Side-chain changes in a nanobody against an HPF/RaiA family protein

The starting design is a nanobody (VHH) modelled against a strand and a helix of an HPF/RaiA family ribosome-associated protein from Pseudoalteromonas.

Target sequence: MKLNFRATGKRIAQATKAQLAKLATNKFMRYDAHIRKVRIDVDEQPCQRHGVLTICKVEVLLPGLPSVSVRAKGKNMMQVIKRALCDSELLLARQFNRVA

Starting design: QVQLVESGGGLVQAGGSLRLSCAASGFTFSNYGDGWYRQAPGKQRELVAAILTEDILLLGDSVKGRFTISRGNAKNTVYLQMNSLSVEDTAVYYCARFNIFDWPSILRGDPEYWGQGTQVTVSS

Residues are numbered sequentially along each chain, not by an antibody scheme. In the binder's CDR2, Asp55, Leu57 and Leu59 form backbone hydrogen bonds with Arg71, Ser69 and Ser67 of the target strand. In CDR3, Phe101 and Trp103 lie against the target helix carrying Leu91, Arg94 and Gln95. All structures and outcomes come from computing and comparing predicted interfaces, not from measurement.

What does L59T+F101D do?

Result: The modelled interface improves, and this candidate becomes the working design. Thr59 keeps the backbone bond to target Ser67. Where Phe101 rested against target Arg94, Asp101 forms a salt bridge, a plausible source of the gain, though neither change is tested alone.

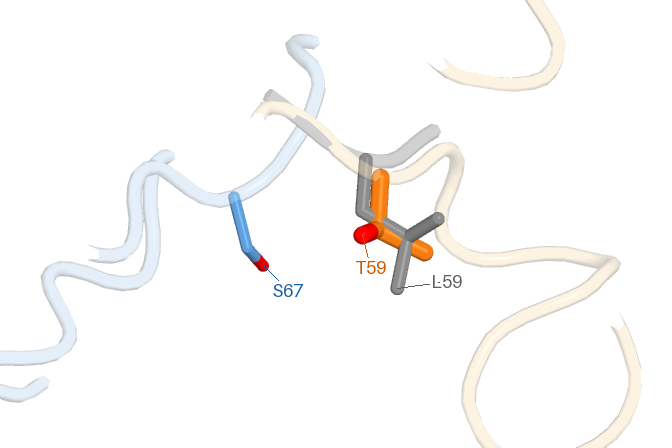
L59T beside target Ser67, with the old side chain in gray, the new one in orange and the target in blue. Here and below, any dashes link polar atoms that lie close in one sampled model; the text goes by what most predictions agree on, which may be fewer bonds.

How does L58I fare in CDR2?

Result: It scores below the working design. Leu58 contacts target Val68, whereas Ile58 meets Pro66 in the adjoining loop. The two side chains are equal in size, so the position of the branch probably matters.

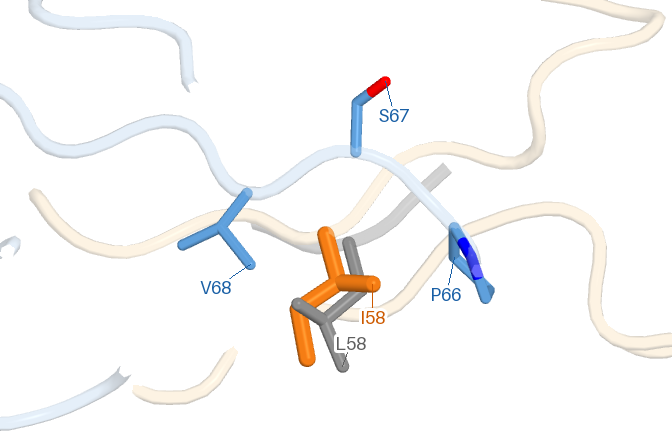
L58I with target Pro66, Ser67 and Val68.

What about T59Y+P104D?

Result: The calculation strongly disfavors the pair and finds no reliable placement for the binder. Thr59 was bonded to target Ser67, and Pro104 in CDR3 grazed target Arg94 and Gln95. Either the added bulk or the new negative charge could be responsible.

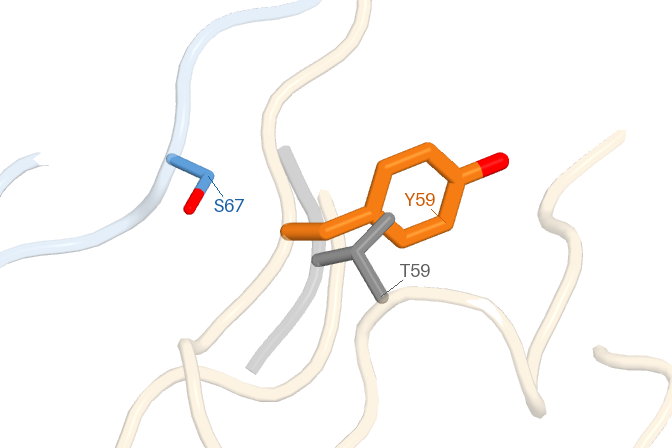
T59Y beside target Ser67.

What happens with L52Y?

Result: Predicted affinity decreases sharply, and the binder's position becomes uncertain. Leu52 in CDR2 only brushes target Leu91, so its role may be to support the loop in a space unsuited to an aromatic ring.

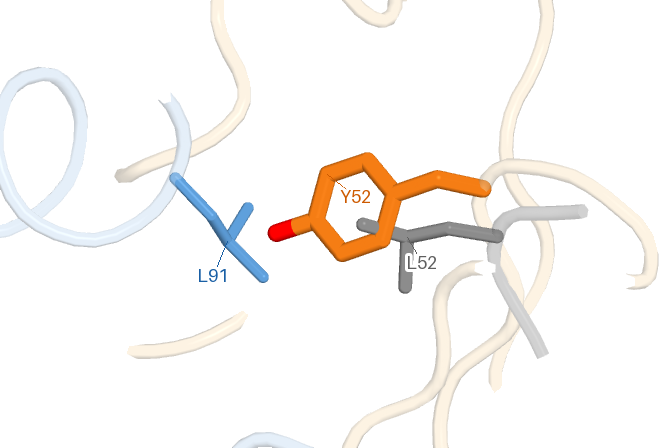
L52Y near target Leu91.

How does E54W+P104D compare?

Result: This candidate scores far below the working design, with no dependable model of the complex. The Glu54 side chain had little contact with target Arg71, and Pro104 little with the helix. Both candidates containing P104D fare badly, which casts suspicion on it without clearing the bulky tryptophan.

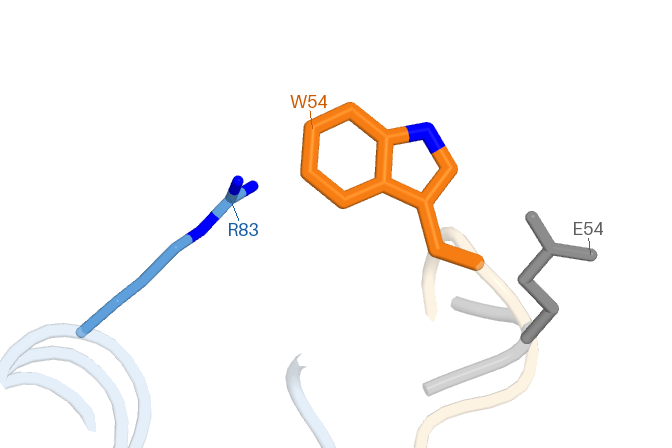
E54W near target Arg83, with the variant laid onto the earlier design's pose.

What is the effect of I100P in CDR3?

Result: Predicted affinity increases, and Pro100 joins Thr59 and Asp101 in the working design. Both old and new residues merely skim target Arg94, so contacts do not explain the gain. Proline restricts the backbone and may steady the loop beside Asp101.

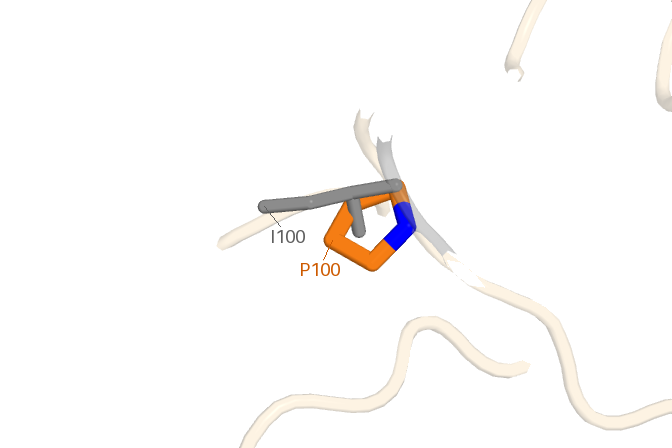
I100P, with no target residue close enough to be drawn.

What follows from D55R+D101R?

Result: The modelled interface deteriorates severely, leaving no convincing arrangement. The two aspartates formed salt bridges with target Arg71 and Arg94, respectively. Arginines would put positive charge opposite positive charge at both sites, making repulsion a likely cause.

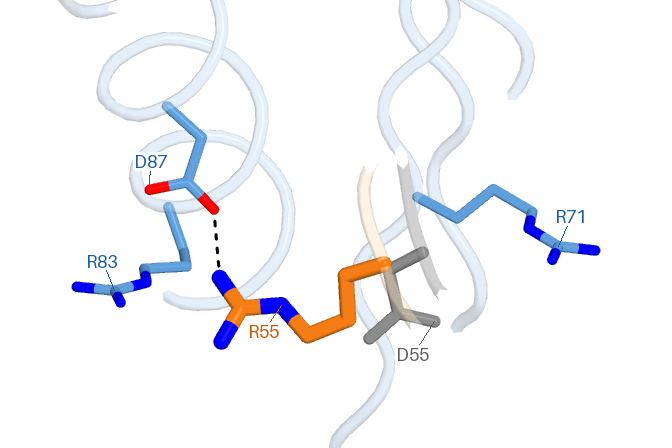
D55R with target Arg71, Arg83 and Asp87.

How does the calculation treat L58D+T59N?

Result: The pair is heavily disfavored, and the binder cannot be placed with confidence. Leu58 covered target Val68 while Thr59 bonded to target Ser67. Burying a charge against valine is probably costly, although the asparagine may also contribute.

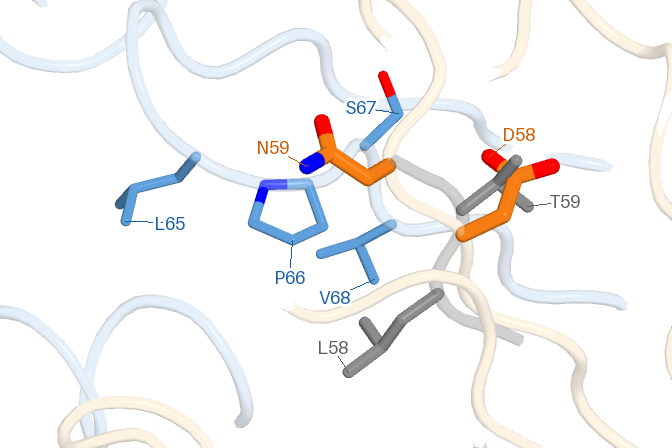
L58D+T59N laid onto the earlier design's pose, with target Leu65, Pro66, Ser67 and Val68.

Where does L52V+L58I stand?

Result: It scores far below the working design. The shorter Val52 loses the light touch on target Leu91, and Ile58 again trades target Val68 for Pro66. L58I alone cost less in an earlier working design, suggesting that shortening residue 52 adds to the penalty.

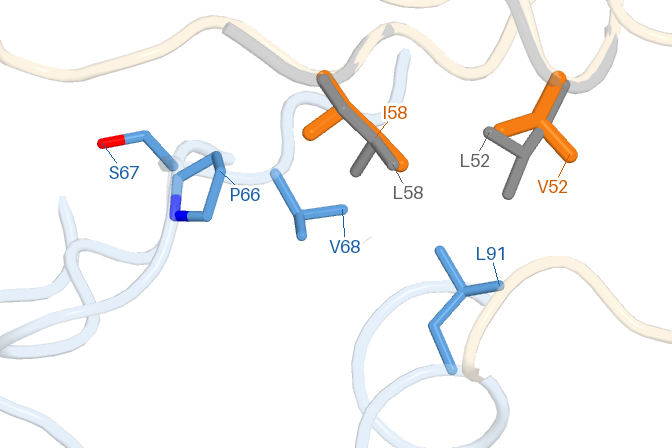
L52V+L58I with target Pro66, Ser67, Val68 and Leu91.

What comes of L57P+W103Y?

Result: Predicted affinity decreases steeply, and no trustworthy complex emerges. Leu57 shared a backbone bond with target Ser69, and proline, lacking an amide hydrogen, may disrupt that pairing. Trp103 contacted target Val68, Leu91, Arg94 and Gln95 and hydrogen-bonded to the Leu91 backbone, a fit tyrosine may not reproduce.

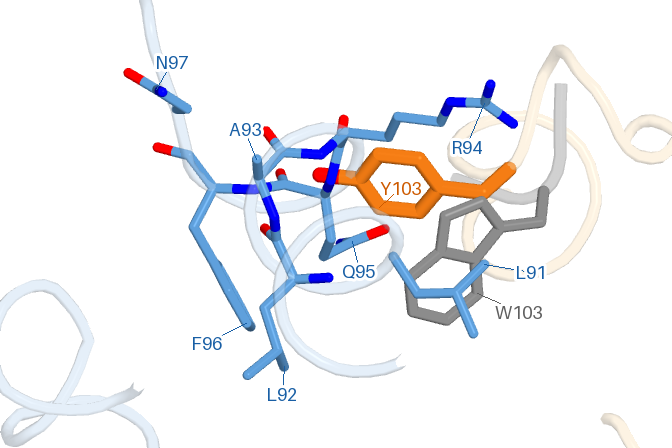
W103Y laid onto the earlier design's pose, with target residues Leu91 through Asn97.

How does D55Q+D101E turn out?

Result: The calculation strongly disfavors it and settles on no clear binding position. Neutral glutamine cannot replace the salt bridge from Asp55 to target Arg71. Glutamate keeps the charge that Asp101 offered target Arg94, but on a longer side chain. Lost charge, altered reach or both could be responsible.

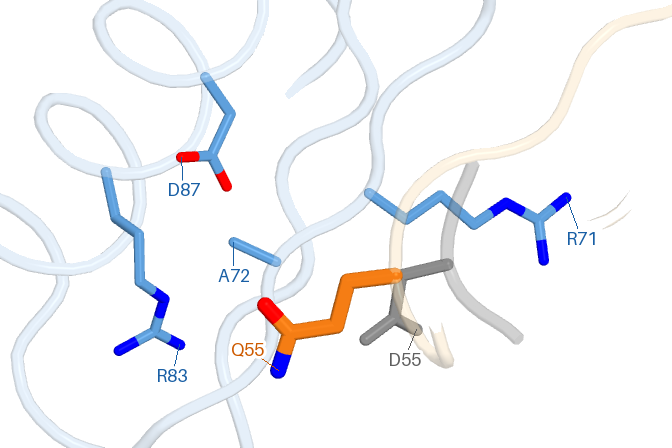
D55Q with target Arg71, Ala72, Arg83 and Asp87.

What does P104K do?

Result: Predicted affinity is essentially unchanged, and the working design keeps Pro104. Proline by now rests against target Gln95, and lysine does the same, so this contact does not seem to require the ring.

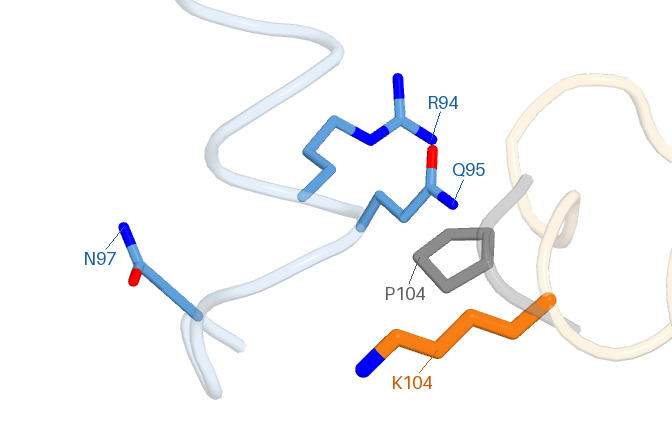
P104K with target Arg94, Gln95 and Asn97.

What happens with L57W+W103L?

Result: The modelled interface improves greatly, and both changes enter the working design. Trp57 keeps the backbone bond to target Ser69 and spreads its broad ring over target Lys57, Ser69, Val70 and Arg71. Leu103 retains only the packing against target Leu91 from tryptophan's wider footprint. Elsewhere, binder Ile56 leaves target Val70, and binder Asp61 loses a hydrogen bond to target Ser67. The new strand coverage probably outweighs these losses, though a smaller residue at 103 may also ease the fit.

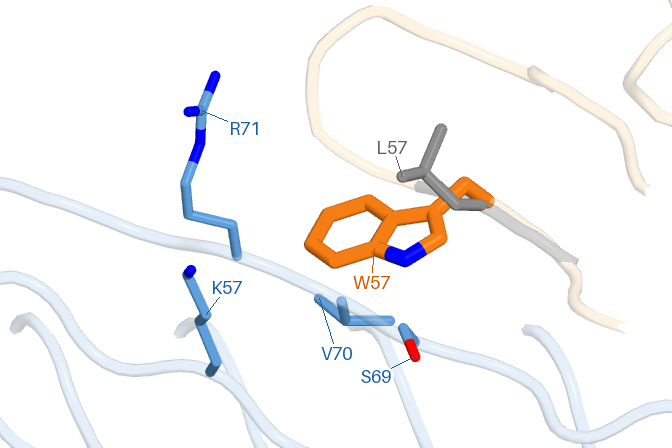
L57W with target Lys57, Ser69, Val70 and Arg71.

How does W57T+L103Y compare?

Result: It scores below the working design. Thr57 holds the backbone bond to target Ser69 but gives up the ring's contacts. Tyr103 reaches target Arg94 and Gln95 as well as Leu91, and binder Asp61 gains a hydrogen bond to the backbone of target Gly64, while Asp101 loses its salt bridge to Arg94. The gains apparently do not cover the losses.

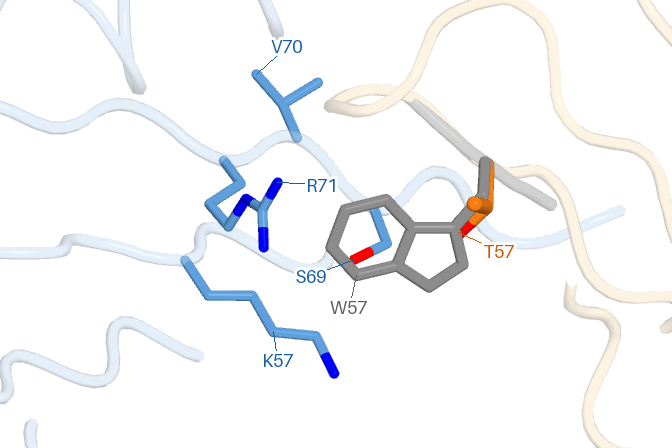
W57T with target Lys57, Ser69, Val70 and Arg71.

What is the effect of D55L?

Result: Predicted affinity decreases sharply. Leu55 still lies against target Arg71 and keeps the backbone bond, but the salt bridge is gone, as is the hydrogen bond from binder Glu54 to that arginine. Binder Ile56 regains target Val70 without making up the difference. This single change suggests that the negative charge at 55 matters a great deal.

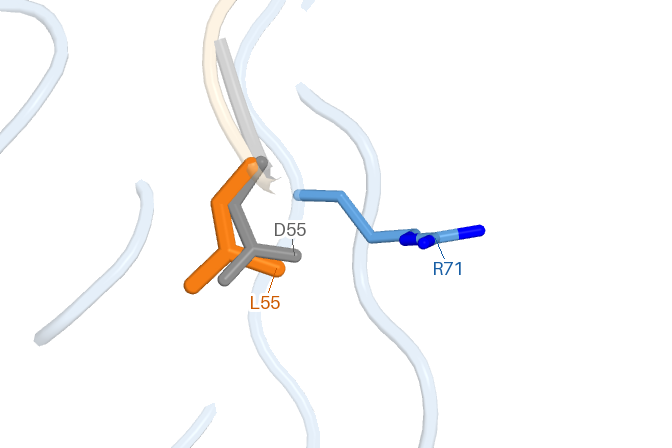
D55L beside target Arg71.

Where does W57F+L103W stand?

Result: The modelled interface deteriorates greatly. Phe57 keeps only the backbone bond to target Ser69, while Trp103 again covers target Val68, Arg94 and Gln95 alongside Leu91. A smaller aromatic ring seems unable to replace tryptophan on the strand, though renewed bulk at 103 may share the blame.

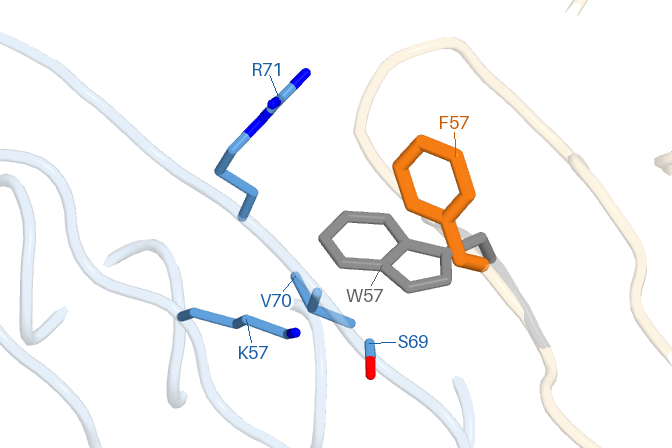
W57F with target Lys57, Ser69, Val70 and Arg71.

The best design overall carries L57W+L59T+I100P+F101D+W103L. It scores far above the start, and its interface is predicted with confidence.

Final design: QVQLVESGGGLVQAGGSLRLSCAASGFTFSNYGDGWYRQAPGKQRELVAAILTEDIWLTGDSVKGRFTISRGNAKNTVYLQMNSLSVEDTAVYYCARFNPDDLPSILRGDPEYWGQGTQVTVSS

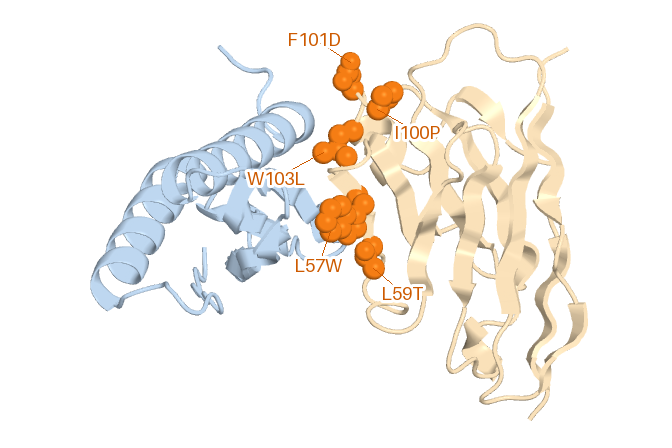
The whole final complex, with the target in pale blue, the binder in pale orange and the side chains that differ from the start as orange spheres.

Against this target, the predictions favor a CDR2 whose backbone pairs with target Ser67, Ser69 and Arg71. Along it they prefer an acidic Asp55 opposite Arg71, a broad Trp57 across the strand and a nonpolar Leu58 on Val68, with a small Thr59 beside them and leucine kept at 52. In CDR3 they favor a rigid Pro100, an acidic Asp101 facing target Arg94 and a nonpolar Leu103 on target Leu91, while 104 accepts proline or lysine. The gains at 57 and 103, like those at 59 and 101, are seen only as pairs.

The calculation disfavors removing the charge at 55, isoleucine at 58 and tyrosine at 52. On the less direct evidence of paired changes, it also argues against arginines facing the target's arginines, proline or a smaller ring at 57, and aspartate at 58 or 104.